# Shaping a minibinder against quinol monooxygenase

A proline, the first of a back-to-back pair, stood out in a loop of the target, quinol monooxygenase from Mycobacteriaceae. Proline offers a rigid, nonpolar ring but no backbone NH for hydrogen bonding.

Target sequence: MGVTVVLELKIKPESVAAARDIFRRALADTRAFPGNLGTDVLVDETDEDHWLIYELWESVAHDEAYRAFRAGEGKLTEVPALLTAPPVKTRYTTSDV

Starting 63-residue minibinder: VSASSSSRSKTRRGYRRVKRILRRRAKENGVPKEFLASMFAMLDNYEDYDEAIEDFDEYLALV

Modelled complex:
Amino acid sequence: MGVTVVLELKIKPESVAAARDIFRRALADTRAFPGNLGTDVLVDETDEDHWLIYELWESVAHDEAYRAFRAGEGKLTEVPALLTAPPVKTRYTTSDV
Amino acid sequence: VSASSSSRSKTRRGYRRVKRILRRRAKENGVPKEFLASMFAMLDNYEDYDEAIEDFDEYLALV
């Protein structure tokens, strides 16, 4: 049973164009990572600086392996400078409701 | 019994120390001041300020 990860990001206003470029490259790797079932970037219609990265993973273990990759060999050194707040990560299971 | 060095994590001195460490790390990593200010606003939510330092490092690698 898969899990959904939502990353809420607040992008520095003058960096939105750079963020799109950096994340396009980074998320290509995310989508190719073992267990990724899809990843979308959702942009707040009223605030182009406010993003959600919506990720589907096969399991908690796949999500954790991906995060370990980003903590090490896959570290995105350009990303912290783009943000005006710490990212908020929340992981969900799917309800049968 | 008197407090140990580990119990200082939620003291006024510990708060100033952790903010100093976070400022230094933010400067080293090019973290905008708004990001740092958001982190400072979250410090009251921690029972142990050393955990805030660990979370800061994790936030830099999260995406």

All structures and effects on binding were computed rather than measured, and are presumably reasonable guesses. Each trial mutated the baseline, meaning the best binder so far, and was compared with it. Mutations were carried forward only where stated.

## Trial 1

Proline 32 to serine altered a binder loop. The starting design could not be placed reliably on the target, so the proline's contacts were unknown.

The mutant ranked far better and became the baseline. Ser32 formed a backbone-to-backbone hydrogen bond with target Pro80, rested against Ala81 and hydrogen-bonded to the backbone of Leu83. Serine has an NH and a hydroxyl that proline lacks, which probably let the two loops pair.

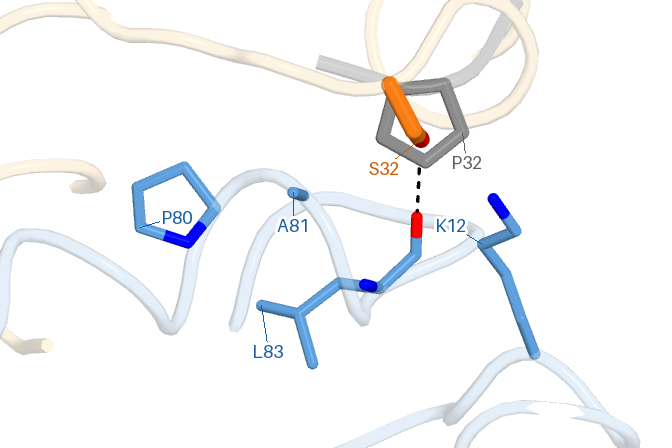
Proline 32 to serine, with the old side chain gray, the new one orange, and target Lys12, Pro80, Ala81 and Leu83 blue. Here and below, any dashes link polar atoms that lie close in one sampled model; the description keeps to bonds found in a majority of the models.

## Trial 2

Valine 18 to alanine in helix 2 accompanied serine 38 to tyrosine in helix 3. Val18 had no consistent target contact, while Ser38 lay against target Ala85.

The pair gave a predicted gain, and both entered the baseline. Tyr38 covered target Ala85 and Pro86, and binder Glu34 reached target Lys12. Ala18 stayed out of the interface, so an aromatic ring meeting proline seemed the likelier cause, though this trial did not separate the mutations.

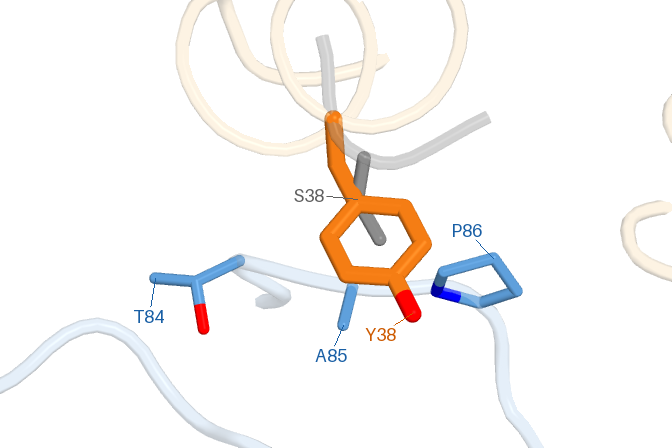
Serine 38 to tyrosine beside target Thr84, Ala85 and Pro86.

## Trial 3

Methionine 39 to phenylalanine in helix 3 came with alanine 61 to threonine in helix 4. Met39 had grazed target Pro86, and Ala61 had brushed target Arg67, Arg70 and Ala71.

The design ranked worse. Phe39 settled on target Pro86 and Thr61 on target Ala71, but hydrogen bonds from binder Asn29 and Ser32 to target Lys75 and Pro80, respectively, disappeared. The added bulk may have shifted the binder.

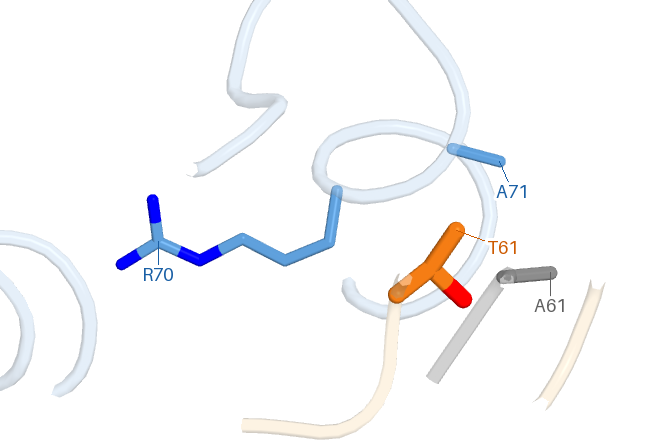
Alanine 61 to threonine near target Arg70 and Ala71.

## Trial 4

Tyrosine 38 to alanine removed the ring lying over target Ala85 and Pro86.

This was expected to reduce affinity. Ala38 reached only target Ala85, and new contacts elsewhere, including binder Met42 on target Pro86, did not compensate. The tyrosine ring apparently provided useful coverage of the loop.

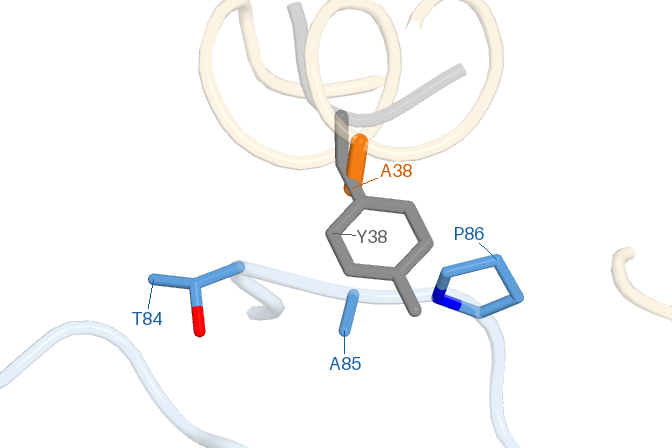
Tyrosine 38 to alanine with target Thr84, Ala85 and Pro86.

## Trial 5

Serine 6 to glycine in helix 1 was paired with methionine 39 to phenylalanine. Ser6 had no lasting target contact, and Met39 only skimmed target Pro86.

A large predicted loss followed. Phe39 still scarcely reached that proline, while the binder's terminal Val63 lost its backbone hydrogen bond to target Leu76 and its packing on Pro80. Either glycine's flexibility or phenylalanine's bulk could have contributed.

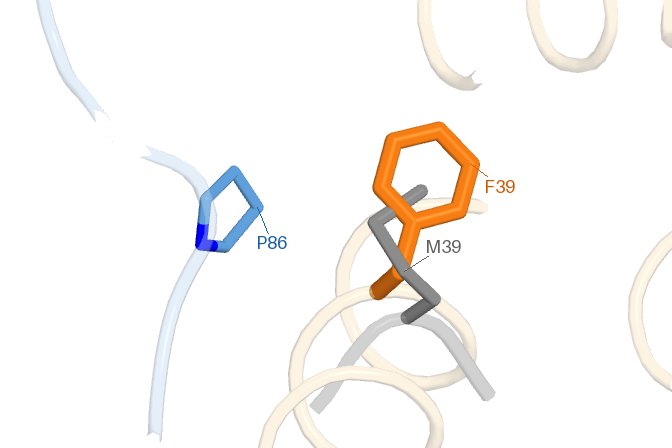
Methionine 39 to phenylalanine beside target Pro86.

## Trial 6

Alanine 61 to threonine was tested alone, at a position lightly touching target Arg67, Arg70 and Ala71.

It was computed to be unfavorable. Thr61 pressed on target Ala71, and binder Val63 traded its hydrogen bond with target Leu76 for bonds to Tyr66 and Arg67. Binder Ser32 also lost its bond to target Pro80. A branched side chain against the target helix probably displaced the binder's end.

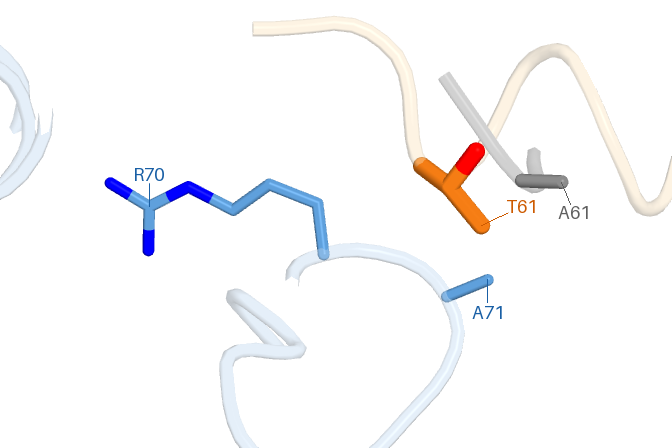
Alanine 61 to threonine facing target Arg70 and Ala71.

## Trial 7

Methionine 39 to phenylalanine was also tested alone, replacing a side chain at the edge of target Pro86.

It ranked far worse. Phe39 packed against that proline, while binder Glu34 left target Lys12. These small changes did not explain so large an effect, though a rigid ring may have fitted less easily than flexible methionine.

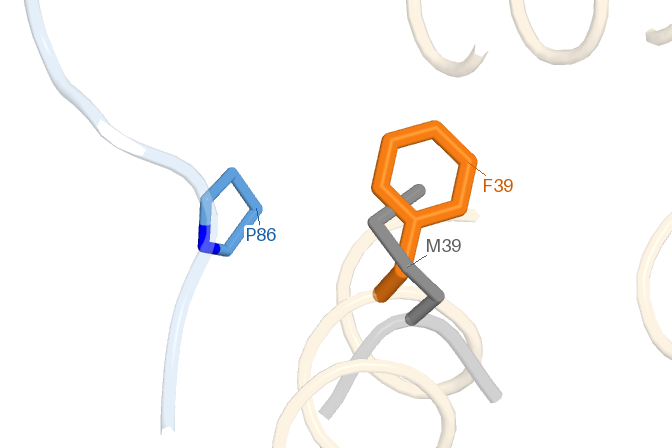
Methionine 39 to phenylalanine near target Pro86.

## Trial 8

Arginine 13 to alanine in helix 2 joined tyrosine 38 to alanine. Arg13 had no regular target partner, whereas Tyr38 covered target Ala85 and Pro86.

The result was a predicted loss. Ala13 remained outside the interface, and Ala38 merely brushed the target loop. As in trial 4, removing the ring was a plausible cause.

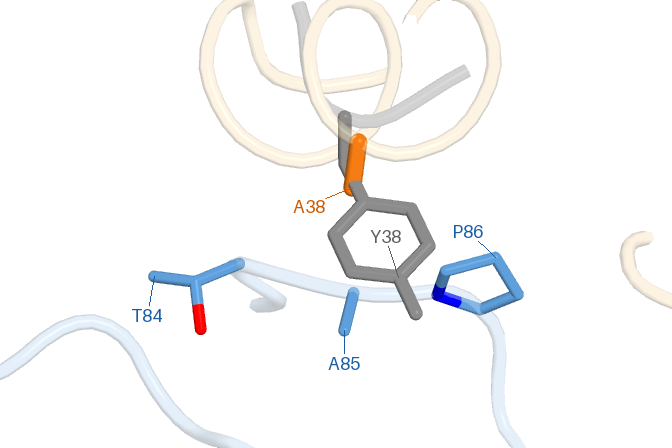
Tyrosine 38 to alanine opposite target Thr84, Ala85 and Pro86.

## Trial 9

Serine 9 to valine, in a loop, was combined with methionine 39 to phenylalanine. Ser9 had no stable target contact, and Met39 grazed target Pro86.

The combination was expected to reduce affinity sharply. Neither new residue added packing, and binder Val63 let go of target Leu76 and Pro80. Given trial 7, Phe39 probably sufficed to explain the outcome.

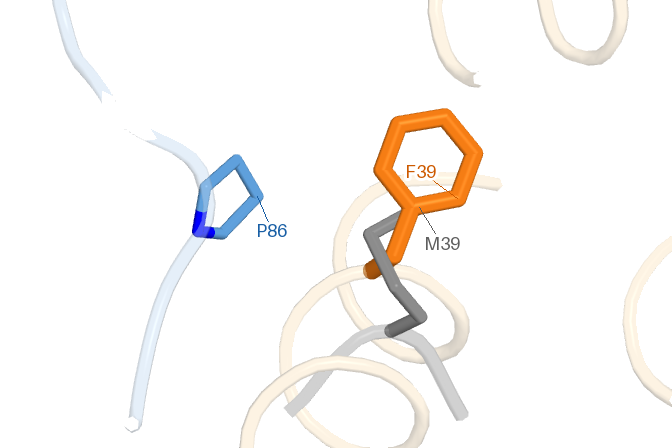
Methionine 39 to phenylalanine with target Pro86.

## Trial 10

Glutamate 34 to phenylalanine in helix 3 came with leucine 62 to isoleucine in helix 4. Glu34 had touched target Lys12 and Thr84, near the like-charged Glu14. Leu62 had rested on target Pro87 and Lys89.

The design ranked far worse and had no reliable docked position. Any relief of charge repulsion was apparently outweighed, but neither mutation could be singled out.

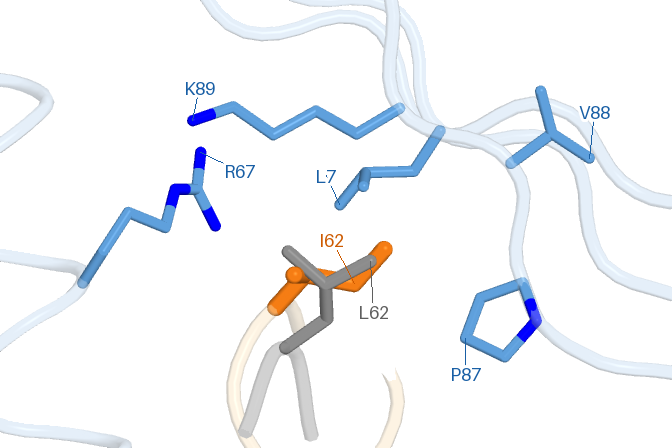
Leucine 62 to isoleucine among target Leu7, Arg67, Pro87, Val88 and Lys89.

## Trial 11

Serine 32 to alanine accompanied valine 63 to serine. Ser32 had engaged target Pro80, Ala81 and Leu83. Val63 had bonded to the backbone of target Leu76 and nestled against Val79, Pro80 and Pro87.

The predicted loss was large, and no dependable binding arrangement emerged. Removing the hydroxyl at position 32, putting a polar group in a nonpolar patch at position 63, or both could have been responsible.

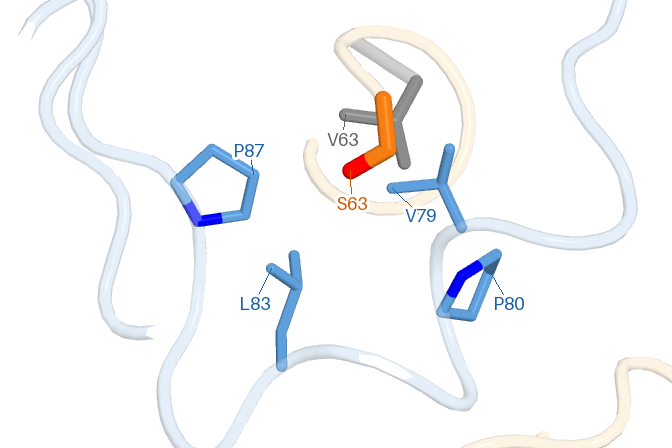
Valine 63 to serine among target Val79, Pro80, Leu83 and Pro87.

## Trial 12

Glutamate 34 to aspartate was paired with alanine 61 to threonine. Glu34 had lain against target Lys12 and Thr84, while Ala61 skimmed the target helix around Ala71.

This was computed to be strongly unfavorable. Asp34 retained only target Thr84, Thr61 met target Ala71, and binder Ser32 lost its bond to target Pro80. The shorter acid may have compounded the threonine penalty seen in trial 6.

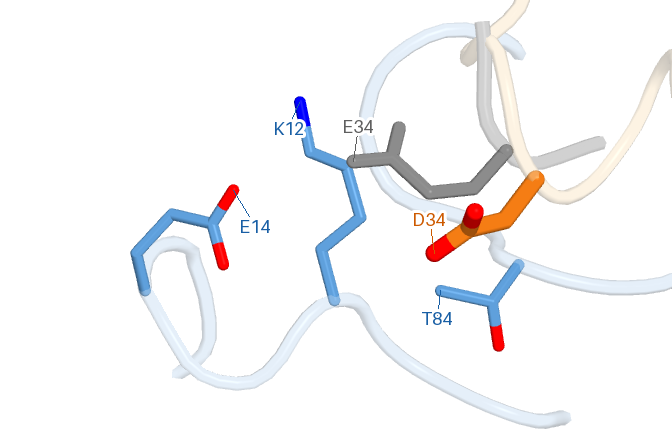
Glutamate 34 to aspartate near target Lys12, Glu14 and Thr84.

## Trial 13

Lysine 19 to arginine in helix 2 joined tyrosine 59 to alanine in helix 4. Lys19 had no persistent target contact, while Tyr59 leaned on target Pro86 and Pro87.

The pair ranked better and became the baseline. Arg19 stayed outside the interface, and Ala59 kept target Pro86. Binder Met39 now packed against that proline too, and binder Leu62 reached target Leu7, although binder Asn29 lost its bond to target Lys75. A smaller residue 59 may have allowed closer seating, but neither mutation was tested alone.

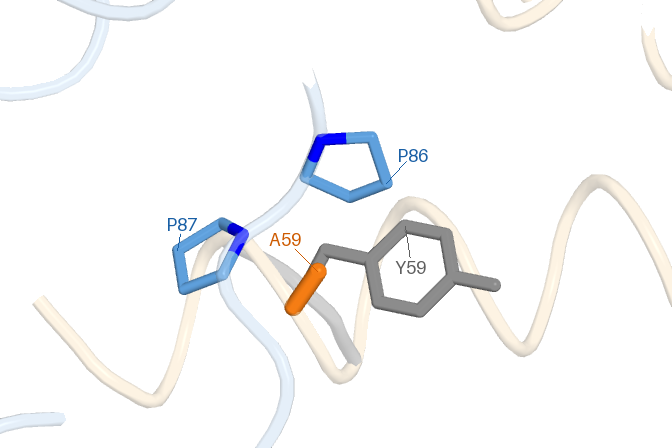
Tyrosine 59 to alanine beside target Pro86 and Pro87.

## Trial 14

Asparagine 29 to serine in helix 2 came with tyrosine 38 to isoleucine. Asn29 had brushed target Lys75, Thr77 and Pro80, and Tyr38 had covered target Ala85 and Pro86.

A large predicted loss resulted. Ser29 met target Pro80 and Ile38 kept the tyrosine's partners, yet binder Gly30 and Ser32 lost their backbone bonds to target Ala81 and Pro80. Disturbed loop pairing was the likely cost, whichever mutation caused it.

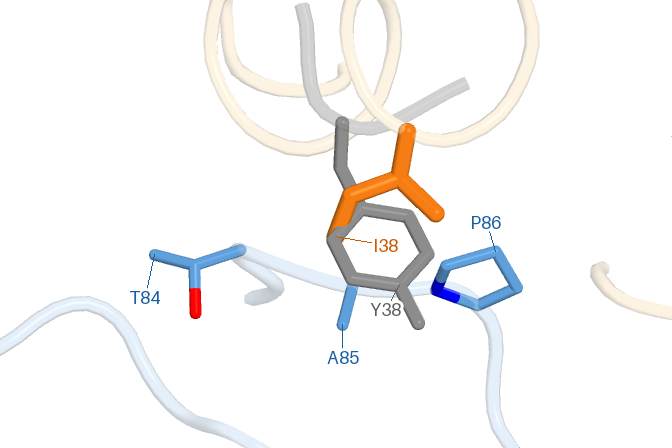
Tyrosine 38 to isoleucine with target Thr84, Ala85 and Pro86.

## Trial 15

Alanine 59 to valine was combined with leucine 62 to aspartate. Ala59 had touched target Pro86, and Leu62 had packed against target Leu7, Pro87 and Lys89.

The design ranked far worse. Val59 added target Pro87. Asp62 formed a salt bridge with target Lys89 but gave up Leu7 and Pro87, and binder Val63 lost its bond to target Leu76. The charge pair probably could not replace nonpolar packing, though valine's bulk may also have mattered.

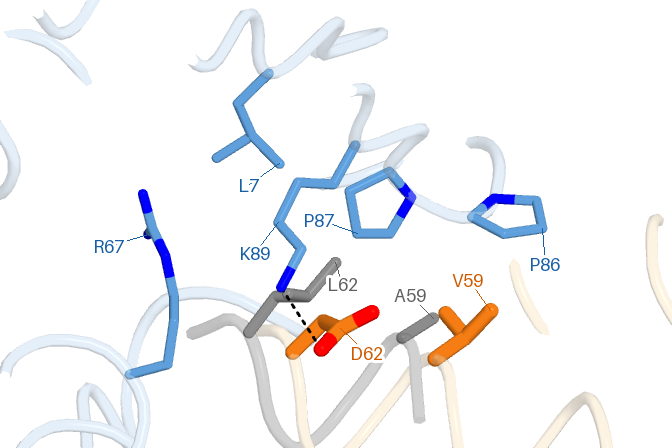
Leucine 62 to aspartate and alanine 59 to valine with target Leu7, Arg67, Pro86, Pro87 and Lys89.

## Trial 16

Methionine 39 to isoleucine and alanine 59 to arginine changed residues that both rested on target Pro86.

Together they were expected to reduce affinity. Both kept that contact, and Arg59 added packing on target Pro87 and a hydrogen bond to its backbone. The contacts left this outcome unexplained.

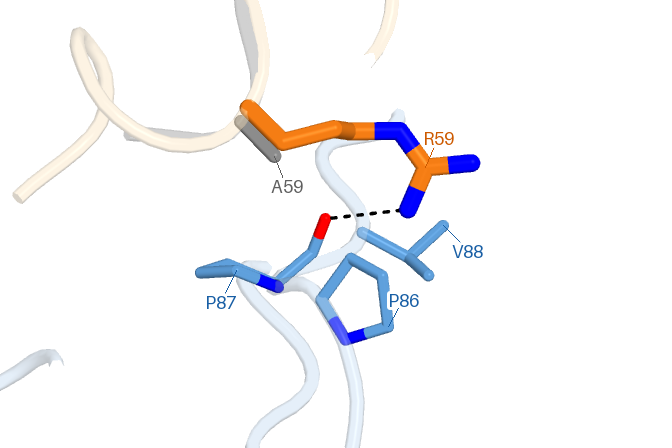
Alanine 59 to arginine near target Pro86, Pro87 and Val88.

## Trial 17

Phenylalanine 35 to leucine in helix 3 accompanied alanine 61 to methionine. Phe35 had spanned target Leu83 through Pro87, while Ala61 grazed target Arg67, Arg70 and Ala71.

The pair was computed to be unfavorable. Leu35 fell short of target Pro87, Met61 lay on target Ala71, and binder Ala59 left target Pro86. Reduced loop coverage or extra bulk at position 61 could have explained it.

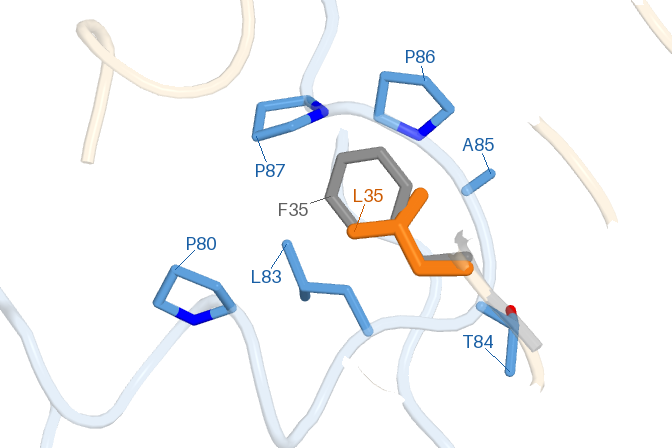
Phenylalanine 35 to leucine beside target Pro80 and Leu83 through Pro87.

## Trial 18

Valine 31 to alanine, in a loop, was paired with methionine 39 to glutamate. Val31 had skimmed target Pro80 and Ala81, and Met39 had rested on target Pro86.

The predicted loss was large. Ala31 kept the same faint contacts, but Glu39 hardly reached target Pro86, and binder Phe35 and Val63 lost target Pro87 and Leu76, respectively. A charge probably suited the proline surface poorly, although its effect was not isolated.

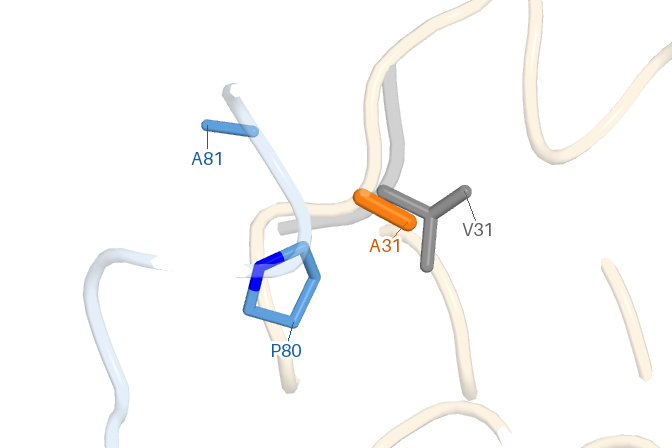
Valine 31 to alanine near target Pro80 and Ala81.

## The resulting design and its lessons

The best design came from trial 13 and ranked far better than the start, with a confidently predicted interface. It carried valine 18 to alanine, lysine 19 to arginine, proline 32 to serine, serine 38 to tyrosine and tyrosine 59 to alanine.

Final sequence: VSASSSSRSKTRRGYRRARRILRRRAKENGVSKEFLAYMFAMLDNYEDYDEAIEDFDEALALV

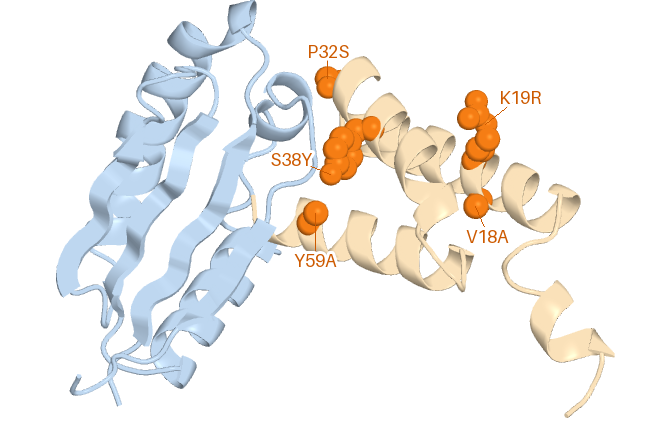
The final complex, with the target pale blue, the binder pale orange and side chains differing from the start as orange spheres.

The predictions favored backbone pairing with the target's loops: binder Gly30 with target Ala81, binder Ser32 with target Pro80, and binder Val63 with target Leu76. Around target Pro86, they favored a binder with aromatic rings at positions 35 and 38, flexible methionine at 39 and probably a small residue at 59. Nonpolar Leu60, Leu62 and Val63 of the binder together covered target Leu7, Val79, Pro80 and Pro87, while the long side chain of binder Glu34 reached target Lys12.

They disfavored proline at binder position 32, alanine at 38, phenylalanine at 39 and threonine at 61. Paired mutations also argued, less firmly, against acids at 39 and 62 and a polar residue at 63. Extra packing or a new salt bridge was not favored when it came at the expense of the backbone hydrogen bonds.